A nanobody against 1,3-beta-galactosyl-N-acetylhexosamine phosphorylase

The starting design is a 126-residue nanobody that sets all three CDR loops against a patch of strand and loop on a bacterial 1,3-beta-galactosyl-N-acetylhexosamine phosphorylase. All structures and binding outcomes here are computed, not measured.

The target, possibly one domain of the enzyme: MGYDKYNWDVHPHFITEDAKGEIDFGDGKKSIYALEGTTVLVQKEKEVQLAVNQFGKGRAVYISGLPYSFKNSRLLYRSILWSAGEEDHLRRWFSDNYNVEVHAYIENGKYCVVNNTYEPQHTTVYKGDATAFDLDMEANQIIWYEI

The starting nanobody: QVQLVESGGGLVQAGDSLRLSCAASGRSSSNYFDGWFRQALGKEREFVAVIGSRVDYTYYTDSVKGRFTISRDNAKNTVYLQMNSLKPEDTAVYYCARGEITREVPLISEEDYDYWGQGTQVTVSS

A model of the two together, with the target as the first chain:
């Protein structure tokens, strides 16, 4: 039966679009109810795990629990960008390696590239001006660049 | 050495759709990018769209955003440009091109593309 109410339900959204596999919410709270105007993005066994709401110009994100992991770091960053209305930022500043994050601080004229793993990584970095370059990174390396 | 061959051009009416194909053959580095450029009669060649080789990175010139979609079929080593809601101003010779990412490379600059196709004509009548 394809309608088991206890299966994972994931709504397409900027916050969840790069998630790989099941998202770990830890021991997140149960019996949380979505109020009217709320969009449930992830529901596990009918328990809301991740939801968003837009009220006027404000944007809010509810996350039931977010134990530390590289995957959850990406989810958190996307949640922050979405709540700030900065979705296009990630489409302009990123790397083609899931293990490598790009964080741009446009107002400060800087960006950094972060290898979130204990292994060397190779990636292509895409910059906001549609410029790209290859980069080899050591384990846990953070490299800062001027814009 | 890489050879690129465009196909799919033709004469269409305004509002129609058309899909261009760019078949690549020969050897490439593992990290490259493919782009579409166009040149209207009496004008300089201009950037249209680019796609990366490893991820679905895409970037479009403003005049085609929302109407054109670039995509890739790695099994066929072919890049596509789906052109919807065509306008007479889209009339041009369309070229596909490939460049390699080695150092910092502007993906929209034609001088950074090493391999070019011969072009395919697209004509959009009103």
């Amino acid at each position: 039966m394809g309608y088991d109410k206890y299966n994972w339900d994931v709504h397409p959204h900027f916050i969840t679009e790069d998630a790989k596999g099941e998202i770990d919410f830890g021991d997140g709270k149960k019996s949380i109810y979505a109020l009217e105007g709320t969009t449930v993005l992830v529901q596990k066994e009918k328990e809301v795990q991740l939801a968003v709401n837009q009220f006027g110009k404000g944007r809010a994100v509810y996350i039931s629990g977010l134990p530390y992991s590289f995957k959850n770091s990406r989810l958190l960053y996307r949640s922050i960008l979405w709540s700030a209305g900065e979705e296009d930022h990630l489409r302009r500043w990123f790397s083609d390696n899931y293990n490598v994050e790009v964080h741009a601080y446009i107002e400060n004229g800087k960006y950094c590239v972060v290898n979130n793993t204990y292994e060397p990584q190779h990636t292509t970095v895409y910059k906001g001006d549609a410029t790209a370059f290859d980069l080899d990174m050591e384990a846990n390396q953070i490299i800062w660049y001027e814009i | 050495q890489v050879q690129l061959v465009e196909s799919g051009g033709g004469l269409v009416q305004a509002g129609d759709s058309l899909r261009l194909s760019c078949a690549a053959s020969g050897r490439s580095s593992s990290n490259y990018f493919d782009g579409w450029f166009r040149q209207a009669l009496g004008k300089e060649r201009e950037f249209v769209a680019v796609i990366g080789s490893r991820v679905d990175y895409t970037y479009y010139t403003d005049s085609v955003k929302g109407r054109f979609t670039i995509s890739r079929d790695n099994a066929k080593n072919t890049v596509y440009l789906q052109m919807n809601s065509l306008k007479p101003e889209d009339t041009a010779v369309y070229y596909c091109a490939r460049g390699e990412i080695t150092r910092e490379v502007p993906l929209i600059s034609e001088e950074d593309y090493d391999y070019w196709g011969q072009g395919t004509q697209v004509t959009v009548s009103s």

Numbering is sequential along each chain and follows no antibody scheme. In CDR3, V105 and L107 make backbone hydrogen bonds with target A132 and A130, much as neighboring strands do. Binder I101 and L107 add hydrophobic packing, and E104 forms a salt bridge with target K127. In CDR2, Y57 rests on target F94 and Y126, Y59 on target A130, and R54 pairs with target D96. In CDR1, N31 hydrogen-bonds to target T124 and D134. Each variant is compared with its parent, the best design so far.

The binder with R103G and I108K should bind more avidly than the parent. Binder position 103 only grazes the target either way, while K108 packs against target A130, which isoleucine hardly reaches. Binder E104 also gains packing on target F133. Glycine may let the loop settle, but neither mutation can be credited alone. Both are kept.

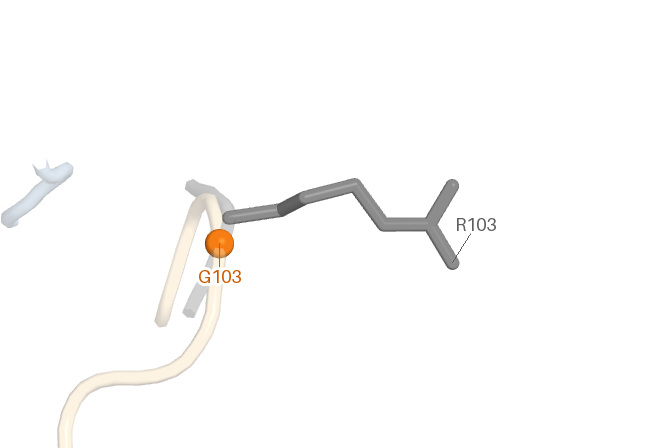
R103G, with the old side chain gray and the new orange; target residues, blue in other close-ups, are too distant to be drawn. In every panel, a dashed line is a polar contact in that particular model; a bond that most other predictions lack is treated as absent in the text.

Of the parent and the P106N variant, neither is predicted to be clearly the better binder. Asparagine lies against target T131, which proline only brushes, and binder V105 gains packing on target A132. However, binder N31 loses its bond to target D134, and binder E104 lets go of target K127 and T131. The changes seem to cancel, and the parent stays.

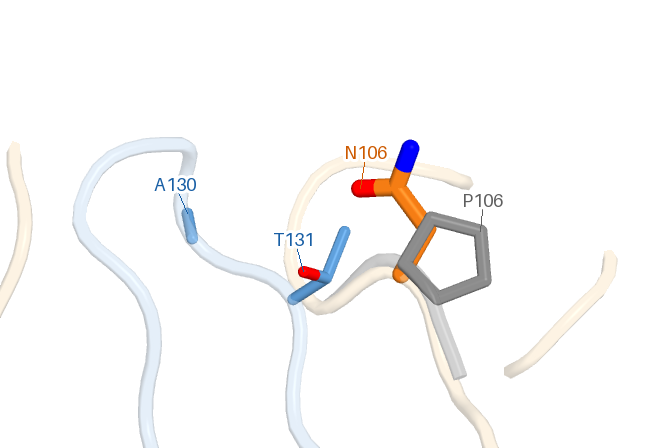
P106N beside target A130 and T131.

When introduced into this binder, G52I and V55M greatly impair predicted binding. In the parent, G52 skims target Y126, and V55 fits against target F94, D96 and Y126. The variant cannot be placed reliably, so crowding by the larger side chains is only an inference.

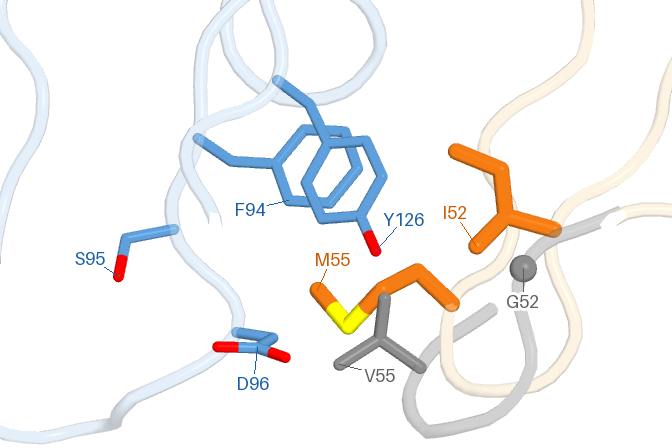
G52I and V55M with target F94, S95, D96 and Y126.

The binder with Y57E and L107I should bind far less avidly than the parent. Both original side chains touch target Y126, and no dependable complex emerges without them. Glutamate brings charge to an aromatic patch, and isoleucine branches next to a hydrogen-bonded backbone. Either could be responsible.

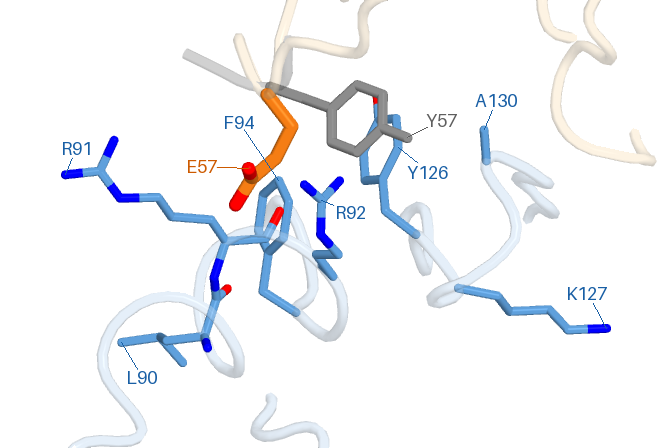
Y57E, laid onto the parent's pose, near target R92, F94 and Y126.

Between the parent and the variant with G52W, Y57I, Y59Q and I101H, the parent is the better predicted binder by far. These mutations reshape the CDR2 surface facing target R92, F94, Y126 and A130, and put a polar ring where binder I101 meets target F133. Without a trustworthy pose, their effects cannot be separated.

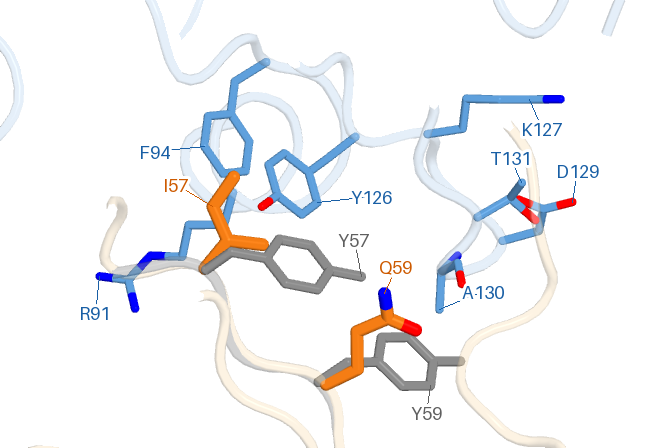
Y57I and Y59Q, laid onto the parent's pose, near target F94, Y126 and A130.

Introducing E104S and V105I impairs predicted binding. Binder I105 keeps the backbone bond to target A132, but the short S104 gives up the salt bridge to target K127 and the packing on T131 and F133. The P106N variant loses that bridge at no evident cost, so the lost F133 contact or the bulkier isoleucine may matter more.

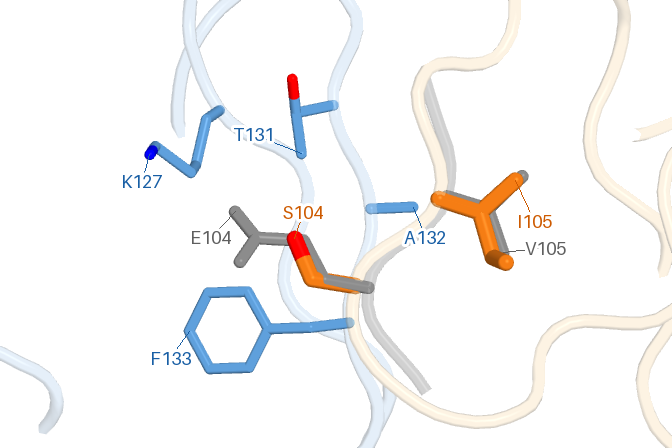
E104S and V105I with target K127, T131, A132 and F133.

With I101G and G103F, the binder should hold the target far less avidly than the parent. One mutation removes the side chain that leans on target F133, and the other adds a large ring where glycine passes close to target A132, F133 and D134. No convincing pose results, perhaps because bulk is moved to where it cannot fit.

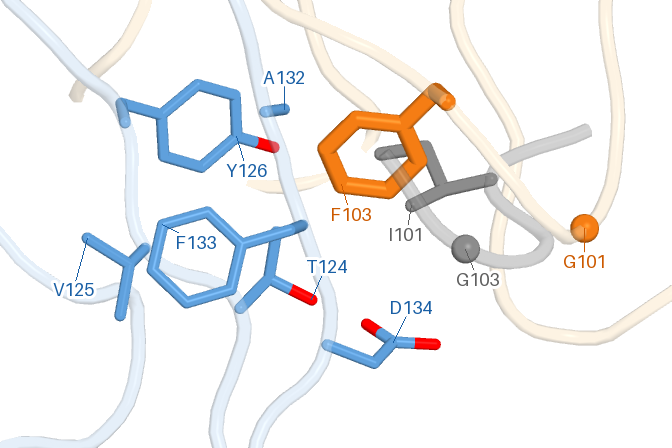
I101G and G103F, laid onto the parent's pose, near target A132, F133 and D134.

Of the parent and the variant with Y57W, G103T, L107W and K108R, the parent is expected to bind much better. Every replacement is larger, including those at binder 57 and 107, which already sit against target Y126. Overfilling is plausible, though there is no reliable structure to show it.

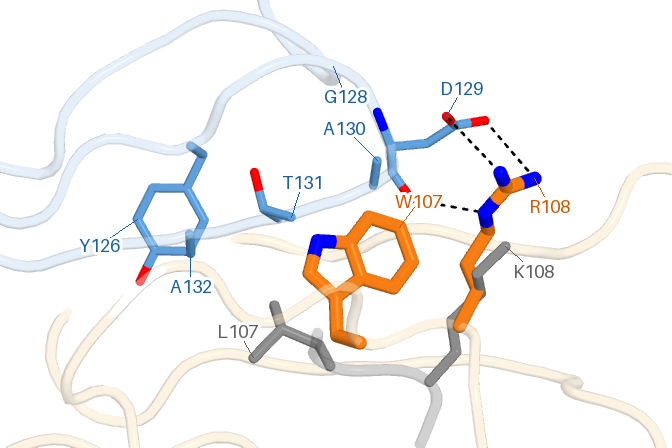
L107W and K108R with target Y126, A130 and A132.

Together, N31H, G52T, E104K and P106N improve predicted binding. Binder H31 trades hydrogen bonds with target T124 and D134 for one with Y126, while packing on T124. Binder T52 presses on the Y126 ring that glycine scarcely meets. Binder K104 loses the salt bridge but keeps contact with target F133, and binder N106 rests on target T131. Elsewhere, binder Y57 and G103 gain hydrogen bonds to target A130 and D134, while binder L107 loses some packing. Since P106N alone changes little, the new contacts with Y126 are an attractive but unproven explanation. All four mutations carry forward.

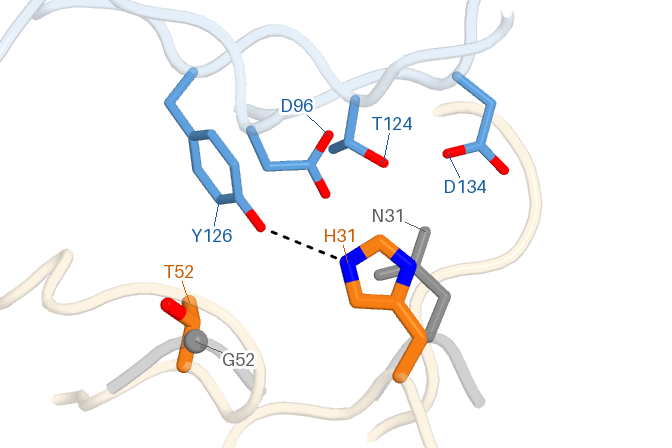
N31H and G52T with target D96, T124, Y126 and D134.

The binder with H31M, I101V, N106S and L107I should bind far less avidly than this new parent. Methionine cannot reproduce histidine's hydrogen bond to target Y126, and valine and serine shorten the side chains reaching target Y126 and T131. Isoleucine alters the residue paired with target A130. The pose is uncertain, and so is the cause.

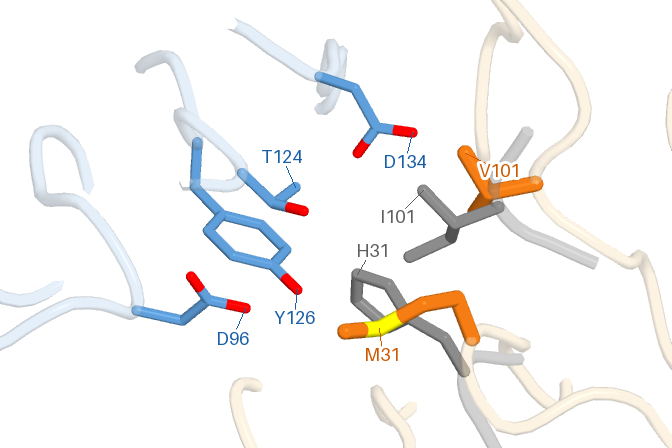
H31M and I101V, laid onto the parent's pose, near target T124 and Y126.

Of the parent and the variant with L107I alone, the parent is predicted to be much the better binder. Leucine both packs against target A130 and bonds to its backbone, whereas its isomer yields no credible complex. Moving the branch to the beta carbon may hinder that close backbone pairing. This mutation could therefore suffice to explain both earlier variants containing it.

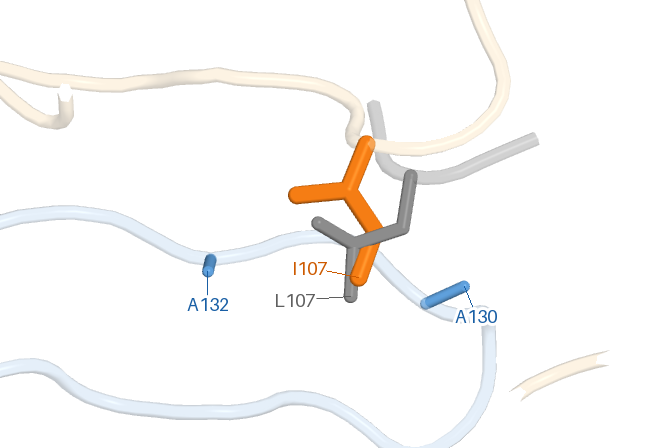
L107I beside target A130 and A132.

In this binder, Y59F, I101T, V105L and L107S severely impair modelled binding. Binder 59 loses its hydroxyl, 101 becomes more polar beside target Y126, and both residues paired with target A130 and A132 change. No pose is well supported, but the preceding result makes the loss of leucine a leading suspect.

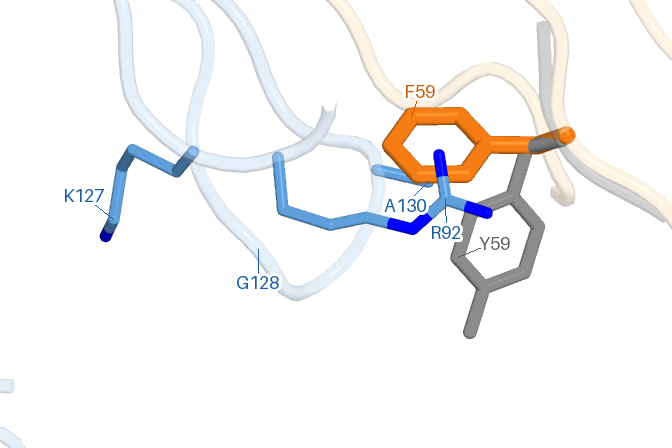
Y59F, laid onto the parent's pose, near target R92, K127, G128 and A130.

The binder with Y57R and T58K should bind far less avidly than the parent. Binder Y57 packs against target R92, F94, Y126 and A130 and bonds to the backbone of K127 and A130, while arginine lies only against target R91 and F94. Binder K58 loses threonine's backbone bond to target R92 and finds no lasting partner. Adding two positive charges near target R91 and R92 may also cause repulsion.

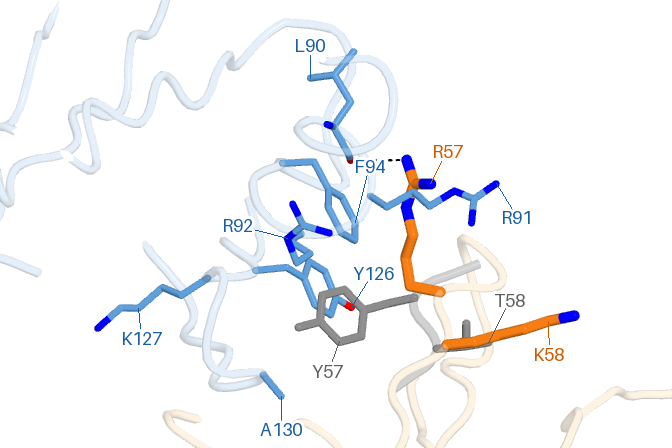
Y57R and T58K with target R91, R92, F94 and Y126.

Between the parent and the variant with T52K, V55T, Y57H and K104R, the prediction strongly favors the parent. The three CDR2 mutations bring charge or polarity to the surface covering target F94 and Y126, which seems more disruptive than the conservative swap beside target F133. The variant has no secure placement to confirm this.

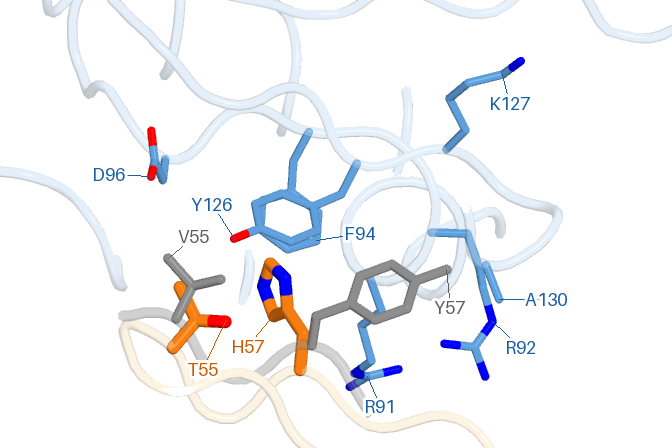
V55T and Y57H, laid onto the parent's pose, near target F94, D96 and Y126.

Introducing T58W and G103N impairs predicted binding. Tryptophan keeps the backbone bond to target R92 and adds packing there. However, binder N103 retains only part of glycine's hydrogen bonding to target D134, and binder T52 comes away from target Y126. These losses apparently outweigh the gain.

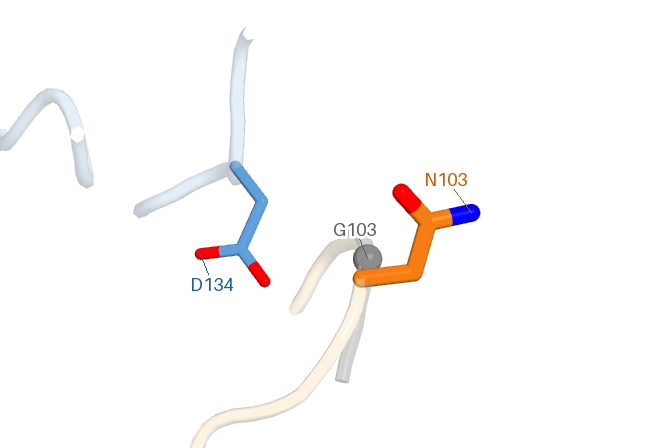
G103N beside target D134.

The binder with Y57G should bind more avidly than the parent. Glycine gives up all of tyrosine's packing and hydrogen bonds and merely brushes target R91 and F94, so the local contacts do not explain the gain. Nearby, binder H31 gains a hydrogen bond to target D96, and binder T52 and R54 gain packing on target F94 and D96, although binder V55 and G103 each lose a contact. Removing the ring may let CDR2 reseat. The mutation is kept.

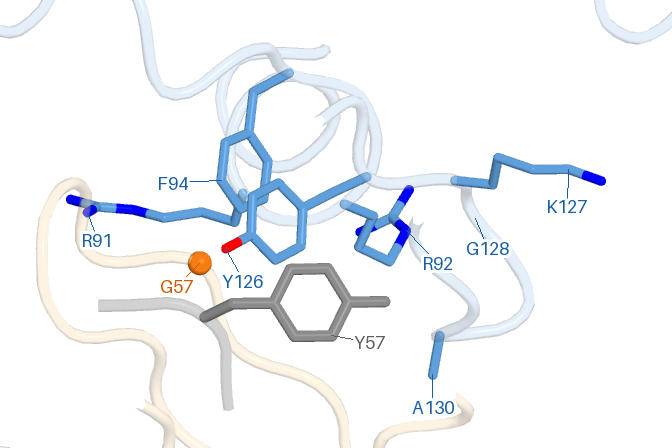
Y57G with target R91, R92, F94 and Y126.

The best design overall carries N31H, G52T, Y57G, R103G, E104K, P106N and I108K. It is predicted to bind far better than the start, with moderate confidence in the modelled interface.

Its sequence: QVQLVESGGGLVQAGDSLRLSCAASGRSSSHYFDGWFRQALGKEREFVAVITSRVDGTYYTDSVKGRFTISRDNAKNTVYLQMNSLKPEDTAVYYCARGEITGKVNLKSEEDYDYWGQGTQVTVSS

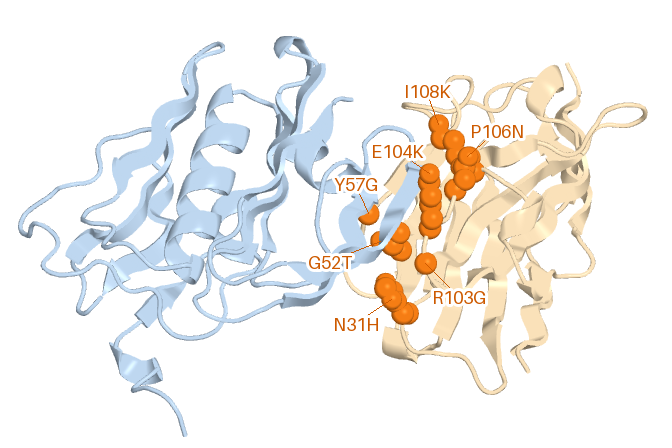
The final complex, with the target pale blue, the binder pale orange and side chains that differ from the start as orange spheres.

The predictions favor a binder that pairs its backbone at 105 and 107 with target A132 and A130. Leucine at 107 is the clearest side-chain preference, with valine at 105 and with binder N106 and K108 packing along the same target strand. Around target F94, D96 and Y126, they favor a hydrogen-bonding ring at binder 31, compact threonine and valine at 52 and 55, and glycine at 57. Binder Y59 and the backbone of 56 and 58 extend the interface to target R91 and R92. The salt bridge from binder 104 appears dispensable.

The predictions argue against isoleucine at binder 107. Less firmly, because these mutations come in groups, they also disfavor large side chains at 52, replacing G103 or I101, and positive charges at 57 and 58 facing the target's arginines.